# Antibody mutations against a UPF0033 domain

The target was a UPF0033 domain-containing protein from Actinomycetes.

Target sequence: MTPAAMIPAAVCDGGALDCGGGLLIAIRRALSGIAVGEILEIRSQAPSVAIDLPAWCDLAGHPLEQVGRSESTASYFVRRGR

Starting heavy (HC) and light (LC) variable domains, each numbered sequentially: VH: DVQLVESGGGLVQPGGSLRLSCTVSGITFSYYLTTWVRQAPGKGLEYIGYISSLGYINYADSVKGRFTISKDTSKNTVYLQMNSLRAEDTAVYYCARTDSESLGNDLWGQGTLVTVSS VL: DIQMTQSPSTLSASVGDRVTITCQSSQNVFNNNYLSWYQQKPGKAPKLLIYWASSLQSGVPSRFSGSGSGTEFTLTISSLQPDDFATYYCAGGLRIFIYTFGQGTKLEIK

Modelled complex:
Amino acid sequence: MTPAAMIPAAVCDGGALDCGGGLLIAIRRALSGIAVGEILEIRSQAPSVAIDLPAWCDLAGHPLEQVGRSESTASYFVRRGR
Amino acid sequence: DVQLVESGGGLVQPGGSLRLSCTVSGITFSYYLTTWVRQAPGKGLEYIGYISSLGYINYADSVKGRFTISKDTSKNTVYLQMNSLRAEDTAVYYCARTDSESLGNDLWGQGTLVTVSS
Amino acid sequence: DIQMTQSPSTLSASVGDRVTITCQSSQNVFNNNYLSWYQQKPGKAPKLLIYWASSLQSGVPSRFSGSGSGTEFTLTISSLQPDDFATYYCAGGLRIFIYTFGQGTKLEIK
Repeated sequence: MTPAAMIPAAVCDGGALDCGGGLLIAIRRALSGIAVGEILEIRSQAPSVAIDLPAWCDLAGHPLEQVGRSESTASYFVRRGR
Repeated sequence: DVQLVESGGGLVQPGGSLRLSCTVSGITFSYYLTTWVRQAPGKGLEYIGYISSLGYINYADSVKGRFTISKDTSKNTVYLQMNSLRAEDTAVYYCARTDSESLGNDLWGQGTLVTVSS
Repeated sequence: DIQMTQSPSTLSASVGDRVTITCQSSQNVFNNNYLSWYQQKPGKAPKLLIYWASSLQSGVPSRFSGSGSGTEFTLTISSLQPDDFATYYCAGGLRIFIYTFGQGTKLEIK
């Protein structure tokens, strides 16, 4: 499947926060602020997010559609599934 | 209502193998994380491992390398394959659902007894 | 791995008593509050009471409450009822979905 360009409805910039340091709460809050089917872009400098976020997205029913990476920052494009 | 039902427990000799099943009945189980938890007779609860709907898996160190968790989504069933069984694996084995909001186990099966004895 | 230590191991109390059970982790739990409390009666599966340290699970009586953060957590039953005599477990972890249960606290009728 070829990835398509993602246009987010909102951006959650977590900076250096990891999921256990408050980012997951911020993500859940940001997701509640967009419509079902819309994309939240999550920006993170915390490497552990690459491990924690995919499993949470799976359980929560918010598909992780795309991951973009730069040297210090990753962008996770999460579709609000419900 | 949603129910989890474990099956496959029984008596097995040390070194033997046994496969447990956890079947979900009720409404659609589209987004799930199933956790295995065991309880030795007269003892406390012990986390064993989990599997998510997309196949993310974790094992407790005590069973890593001997136990395998898998699923068959067409049957709404999660499996626990237990190999190289030891007497200390004797327990009631529960499967439980992890809730997406609480991240706690809000639904449990009735448990199935595994006895490892020569 | 994280270690979870409950105290006391056994607690004797009377109906109407206020009881407190504590749970201490060897390290800060995920988000400083990833700690759940379960009730278990003989021959039954555990029942979730409290999640995220202090949130009450749907259908659980309001006499149950949880508090704490980081490494120290408490479960409180404000006025003990006959249905509350059971064993209580805390469970917490360093990462979501991966947790350790405490050894349990048996609450007995005095």

All structures and binding effects here were predicted from computer models, not measured.

## The CDR loops around target Asp58 and Gly20

The first step put lysine in place of HC Ser53 and methionine in place of LC Phe30, which was predicted to be harmless. Like serine, Lys53 hydrogen-bonded to target Asp58, though through its backbone. Met30 kept the ring's contacts with the target's Cys19–Gly20 loop but lost target Leu24. With no net gain, the starting design remained the baseline.

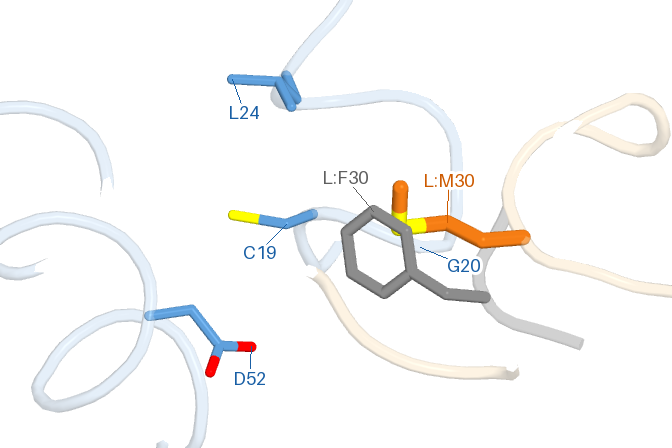
Methionine (orange) in place of LC Phe30 (gray), with target Cys19, Gly20, Leu24 and Asp52 in blue. Dashes in these pictures mark polar contacts in a single prediction; a bond that most other predictions lack is treated as absent in the text.

Lysine in place of HC Leu33, with histidine in place of LC Phe30, was computed to be unfavorable. The variant could not be placed reliably on the target and was dropped. Leu33 had packed against target Leu59, so a charge may have suited that greasy spot poorly, although histidine could also have been responsible.

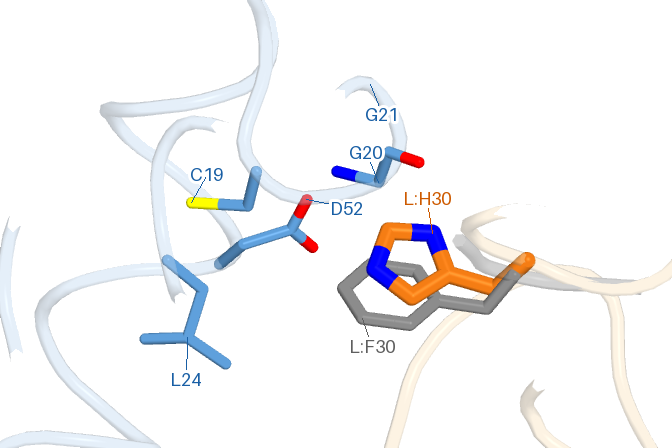
Histidine in place of LC Phe30, overlaid on the earlier pose near target Cys19, Gly20 and Leu24.

Phenylalanine in place of HC Tyr56 left the modelled interaction about the same. Both rings lay against target Pro54, Ala55 and Asp58, suggesting that the hydroxyl mattered little in this setting. The baseline kept tyrosine.

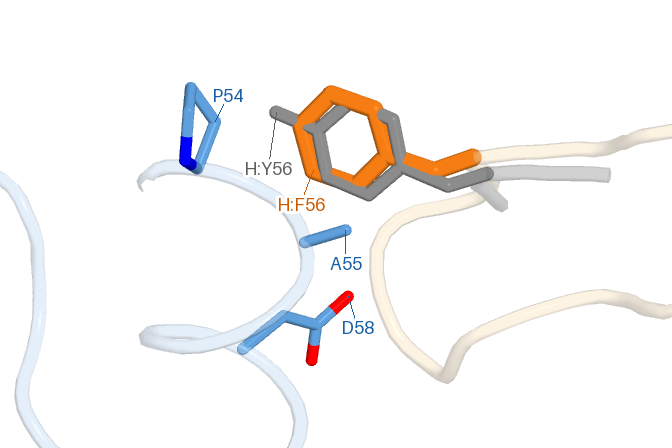
Phenylalanine in place of HC Tyr56, beside target Pro54, Ala55 and Asp58.

With proline in place of HC Leu54 and leucine in place of LC Phe30, the modelled interaction got weaker. No dependable pose emerged, and neither mutation was kept. Leu54 had packed against target Asp58 and hydrogen-bonded to it through the backbone. Proline lacks an amide hydrogen and may have disrupted this, but its effect was not isolated.

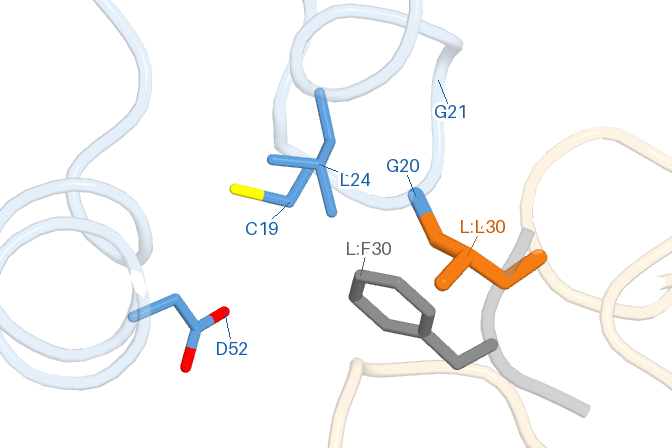
Leucine in place of LC Phe30, near target Cys19, Gly20 and Leu24.

## The margins of the HC loops

Threonine in place of HC Ser102 was predicted to be harmless. Neither residue touched the target consistently, so the extra methyl had little to work with. Elsewhere, LC Asn31 stopped packing against target Gly20. The baseline was unchanged.

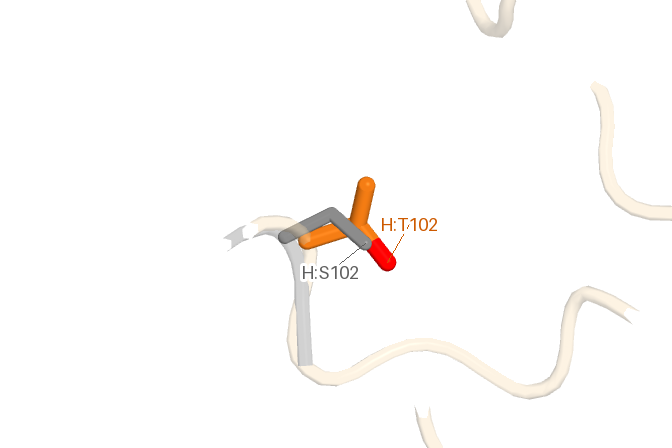
Threonine in place of HC Ser102, with no target residue close enough to draw.

The next step, threonine in place of HC Ile57, was computed to be unfavorable and was discarded. Isoleucine had made no steady target contact, yet the variant's pose was uncertain. Contacts did not explain this, though Ile57 may have supported the shape of CDR-H2.

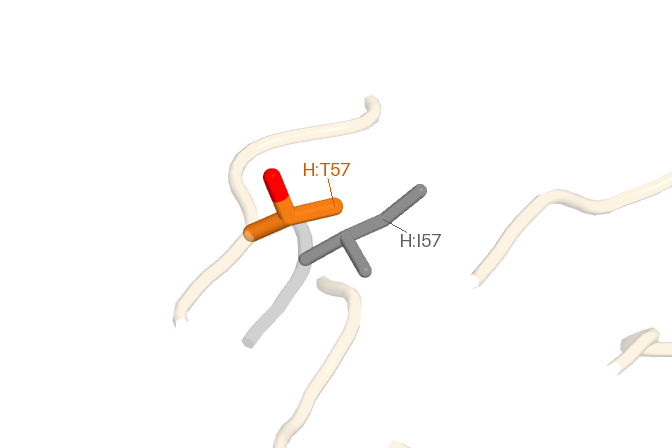
Threonine in place of HC Ile57, with no target residue in range.

## Target Asp52, Asp58 and their surroundings

Lysine in place of HC Ser52, together with valine in place of LC Arg95, was predicted to be very harmful. Ser52 had hydrogen-bonded to target Asp58, and Arg95 had formed a salt bridge with target Asp52. The rejected variant had no trustworthy pose. Lysine may have been too long for its site, and valine offered the aspartate no polar partner.

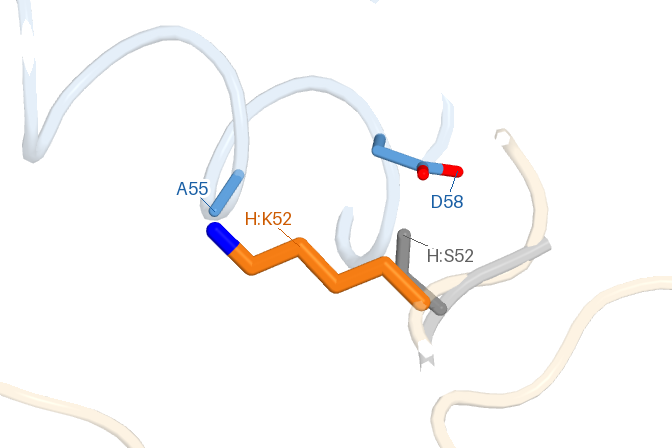
Lysine in place of HC Ser52, overlaid on the earlier pose beside target Ala55 and Asp58.

Aspartate in place of HC Tyr31 and glycine in place of LC Arg95 weakened the modelled interaction, so the baseline stood. The variant's placement was again unclear. It gave up both the ring that had rested on target Gly61 and Arg82 and the salt bridge to target Asp52, and either loss could have mattered.

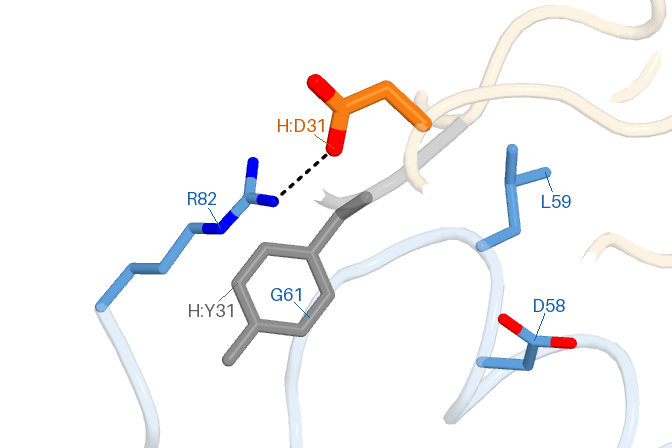
Aspartate in place of HC Tyr31, near target Asp58, Leu59, Gly61 and Arg82.

Serine in place of HC Phe29, with threonine in place of HC Ser52, was computed to be favorable. Thr52 preserved the hydrogen bond to target Asp58 and added packing against it and target Ala55, plausibly through the extra methyl. Ser29 only grazed target Arg82, whereas phenylalanine had made no steady contact. Their contributions could not be separated, and both entered the baseline.

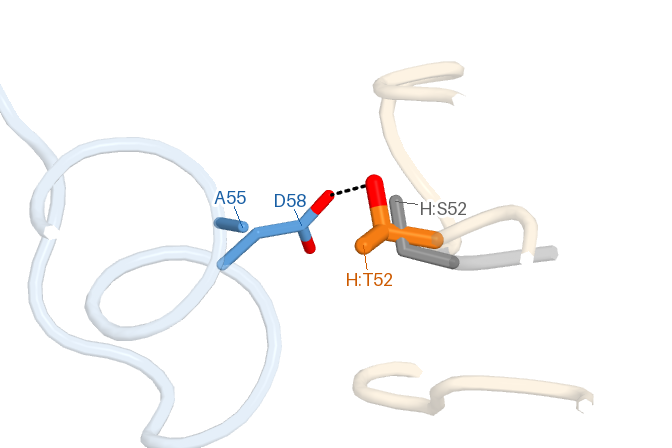
Threonine in place of HC Ser52, beside target Ala55 and Asp58.

Asparagine in place of HC Ser100 and tyrosine in place of LC Arg95 made no clear difference to the modelled interaction. Asn100 still touched target Leu59 but lost serine's backbone hydrogen bond to target Arg28. Tyr95 traded the salt bridge for broader packing across target Ser48, Ile51 and Asp52, while LC Ile96 gained a backbone hydrogen bond to that aspartate. The salt bridge thus seemed replaceable, but the pair was not adopted.

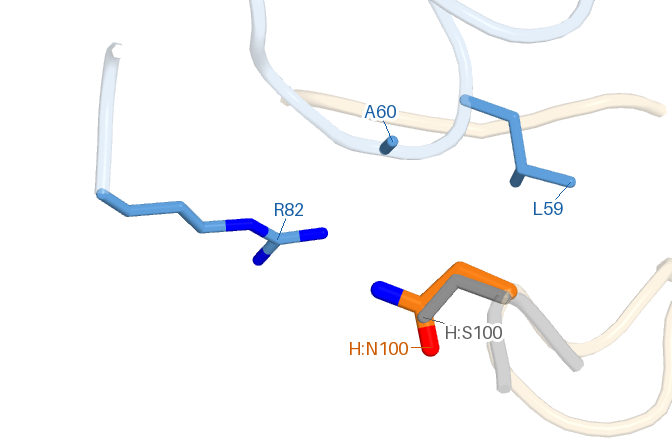
Asparagine in place of HC Ser100, near target Leu59, Ala60 and Arg82.

## CDR-H2 along the target's Pro54–Asp58 helix

Arginine in place of HC Tyr50, with glutamine in place of LC Phe30, was predicted to be harmful and was set aside. Tyr50 had brushed target Ala55, and Phe30 had covered target Cys19, Gly20 and Leu24. The variant found no convincing pose, perhaps because polar groups suited these largely nonpolar surfaces poorly.

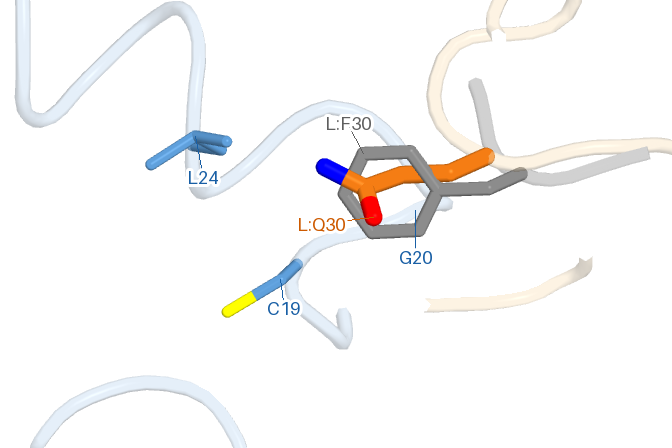
Glutamine in place of LC Phe30, overlaid on the earlier pose near target Cys19, Gly20 and Leu24.

Phenylalanine in place of HC Tyr56, now alongside HC Ser29 and Thr52, was computed to be unfavorable. The ring held on to target Pro54 but lost Ala55 and Asp58, so tyrosine stayed. The same mutation had been neutral earlier, which suggested that its effect depended on the surrounding residues.

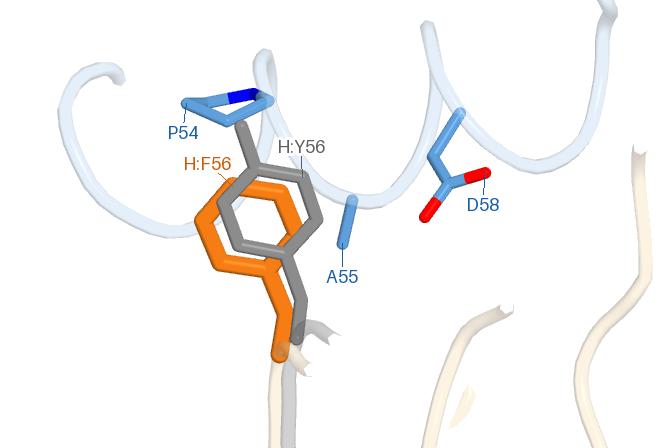
Phenylalanine in place of HC Tyr56, with target Pro54, Ala55 and Asp58.

The modelled interaction got stronger with arginine in place of HC Tyr56 and asparagine in place of LC Arg95. Arg56 no longer touched target Ala55 but still packed against target Pro54 and Asp58. It added a hydrogen bond to the proline's backbone and a salt bridge to the aspartate, which an aromatic ring could not supply. Asn95 met target Asp52 with a hydrogen bond instead of a salt bridge.

Nearby, HC Leu54 lost its hydrogen bond to target Asp58, and HC Ser53 shifted to that residue's backbone. The mutations shared the credit and formed the new baseline.

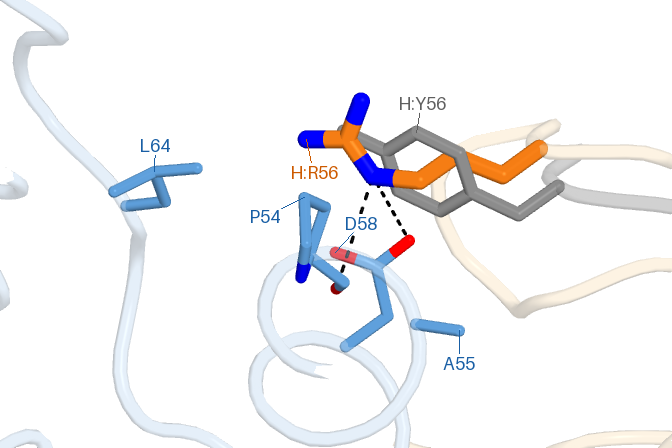
Arginine in place of HC Tyr56, near target Pro54, Ala55, Asp58 and Leu64.

## CDR-L1 and the CDR3 loops

Leucine in place of LC Asn32 was predicted to be very helpful and was carried forward. Neither residue contacted the target steadily, so the effect was probably indirect, perhaps a repositioning of the loops. LC Phe30 left target Cys19 and Gly20, while LC Ile96 picked up Cys19. New hydrogen bonds joined LC Asn95 to the backbone of target Ser48, and the backbone of HC Glu101 to target Arg28.

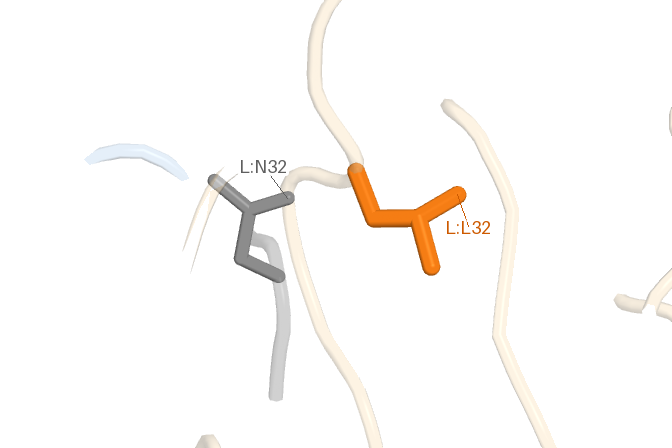
Leucine in place of LC Asn32, with no target residue near enough to show.

Aspartate in place of HC Glu101, with tryptophan in place of LC Phe97, was computed to be unfavorable and was not kept. Asp101 added a salt bridge to target Arg28, a hydrogen bond to target Trp56 and further packing. Trp97 covered target Ala55, Trp56 and Leu59, as phenylalanine had. However, HC Ser100 lost its hold on target Arg28 and Leu59, and HC Ser53 lost its hydrogen bond to target Asp58. Those losses, or crowding by the larger ring, may have outweighed the gains.

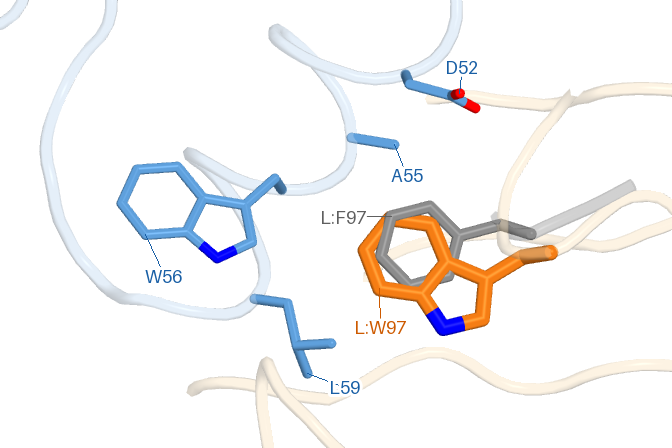
Tryptophan in place of LC Phe97, near target Asp52, Ala55, Trp56 and Leu59.

## The resulting interface

The best design carried HC Ser29, Thr52 and Arg56 with LC Leu32 and Asn95. It had a confident pose, and its modelled interaction was far stronger than the starting design's.

Final sequence: VH: DVQLVESGGGLVQPGGSLRLSCTVSGITSSYYLTTWVRQAPGKGLEYIGYITSLGRINYADSVKGRFTISKDTSKNTVYLQMNSLRAEDTAVYYCARTDSESLGNDLWGQGTLVTVSS VL: DIQMTQSPSTLSASVGDRVTITCQSSQNVFNLNYLSWYQQKPGKAPKLLIYWASSLQSGVPSRFSGSGSGTEFTLTISSLQPDDFATYYCAGGLNIFIYTFGQGTKLEIK

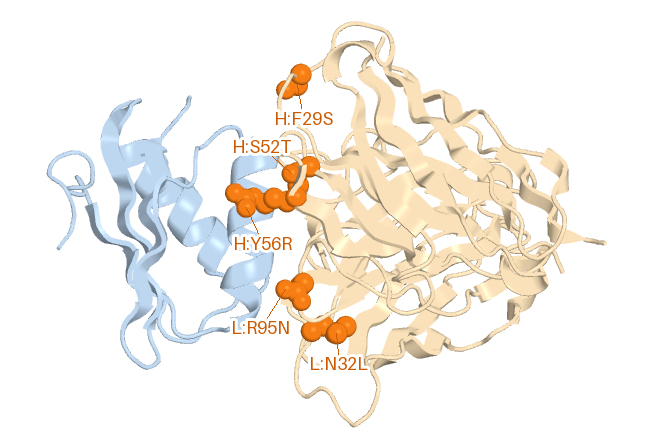
The final complex, with the target pale blue, the binder pale orange and the mutated side chains as orange spheres.

The predictions favored nonpolar cover for target Ala55, Trp56 and Leu59, supplied by HC Leu33, HC Leu103 and LC Phe97, with HC Tyr31 resting on target Gly61 and Arg82. Around target Asp58, they favored small hydroxyl side chains at HC 52 and 53 and arginine at HC 56. Neutral LC Asn95 sufficed for target Asp52, while the backbones of HC Ser100 and Glu101 engaged target Arg28. Outside the direct contacts, leucine at LC 32 and isoleucine at HC 57 were preferred.

The predictions argued against threonine at HC 57 and, once Ser29 and Thr52 were present, phenylalanine at HC 56. Because they were tested only in pairs, the other warnings were less certain: new charges at HC 31, 33, 50 or 52, proline at HC 54, valine or glycine at LC 95, and HC Asp101 combined with LC Trp97.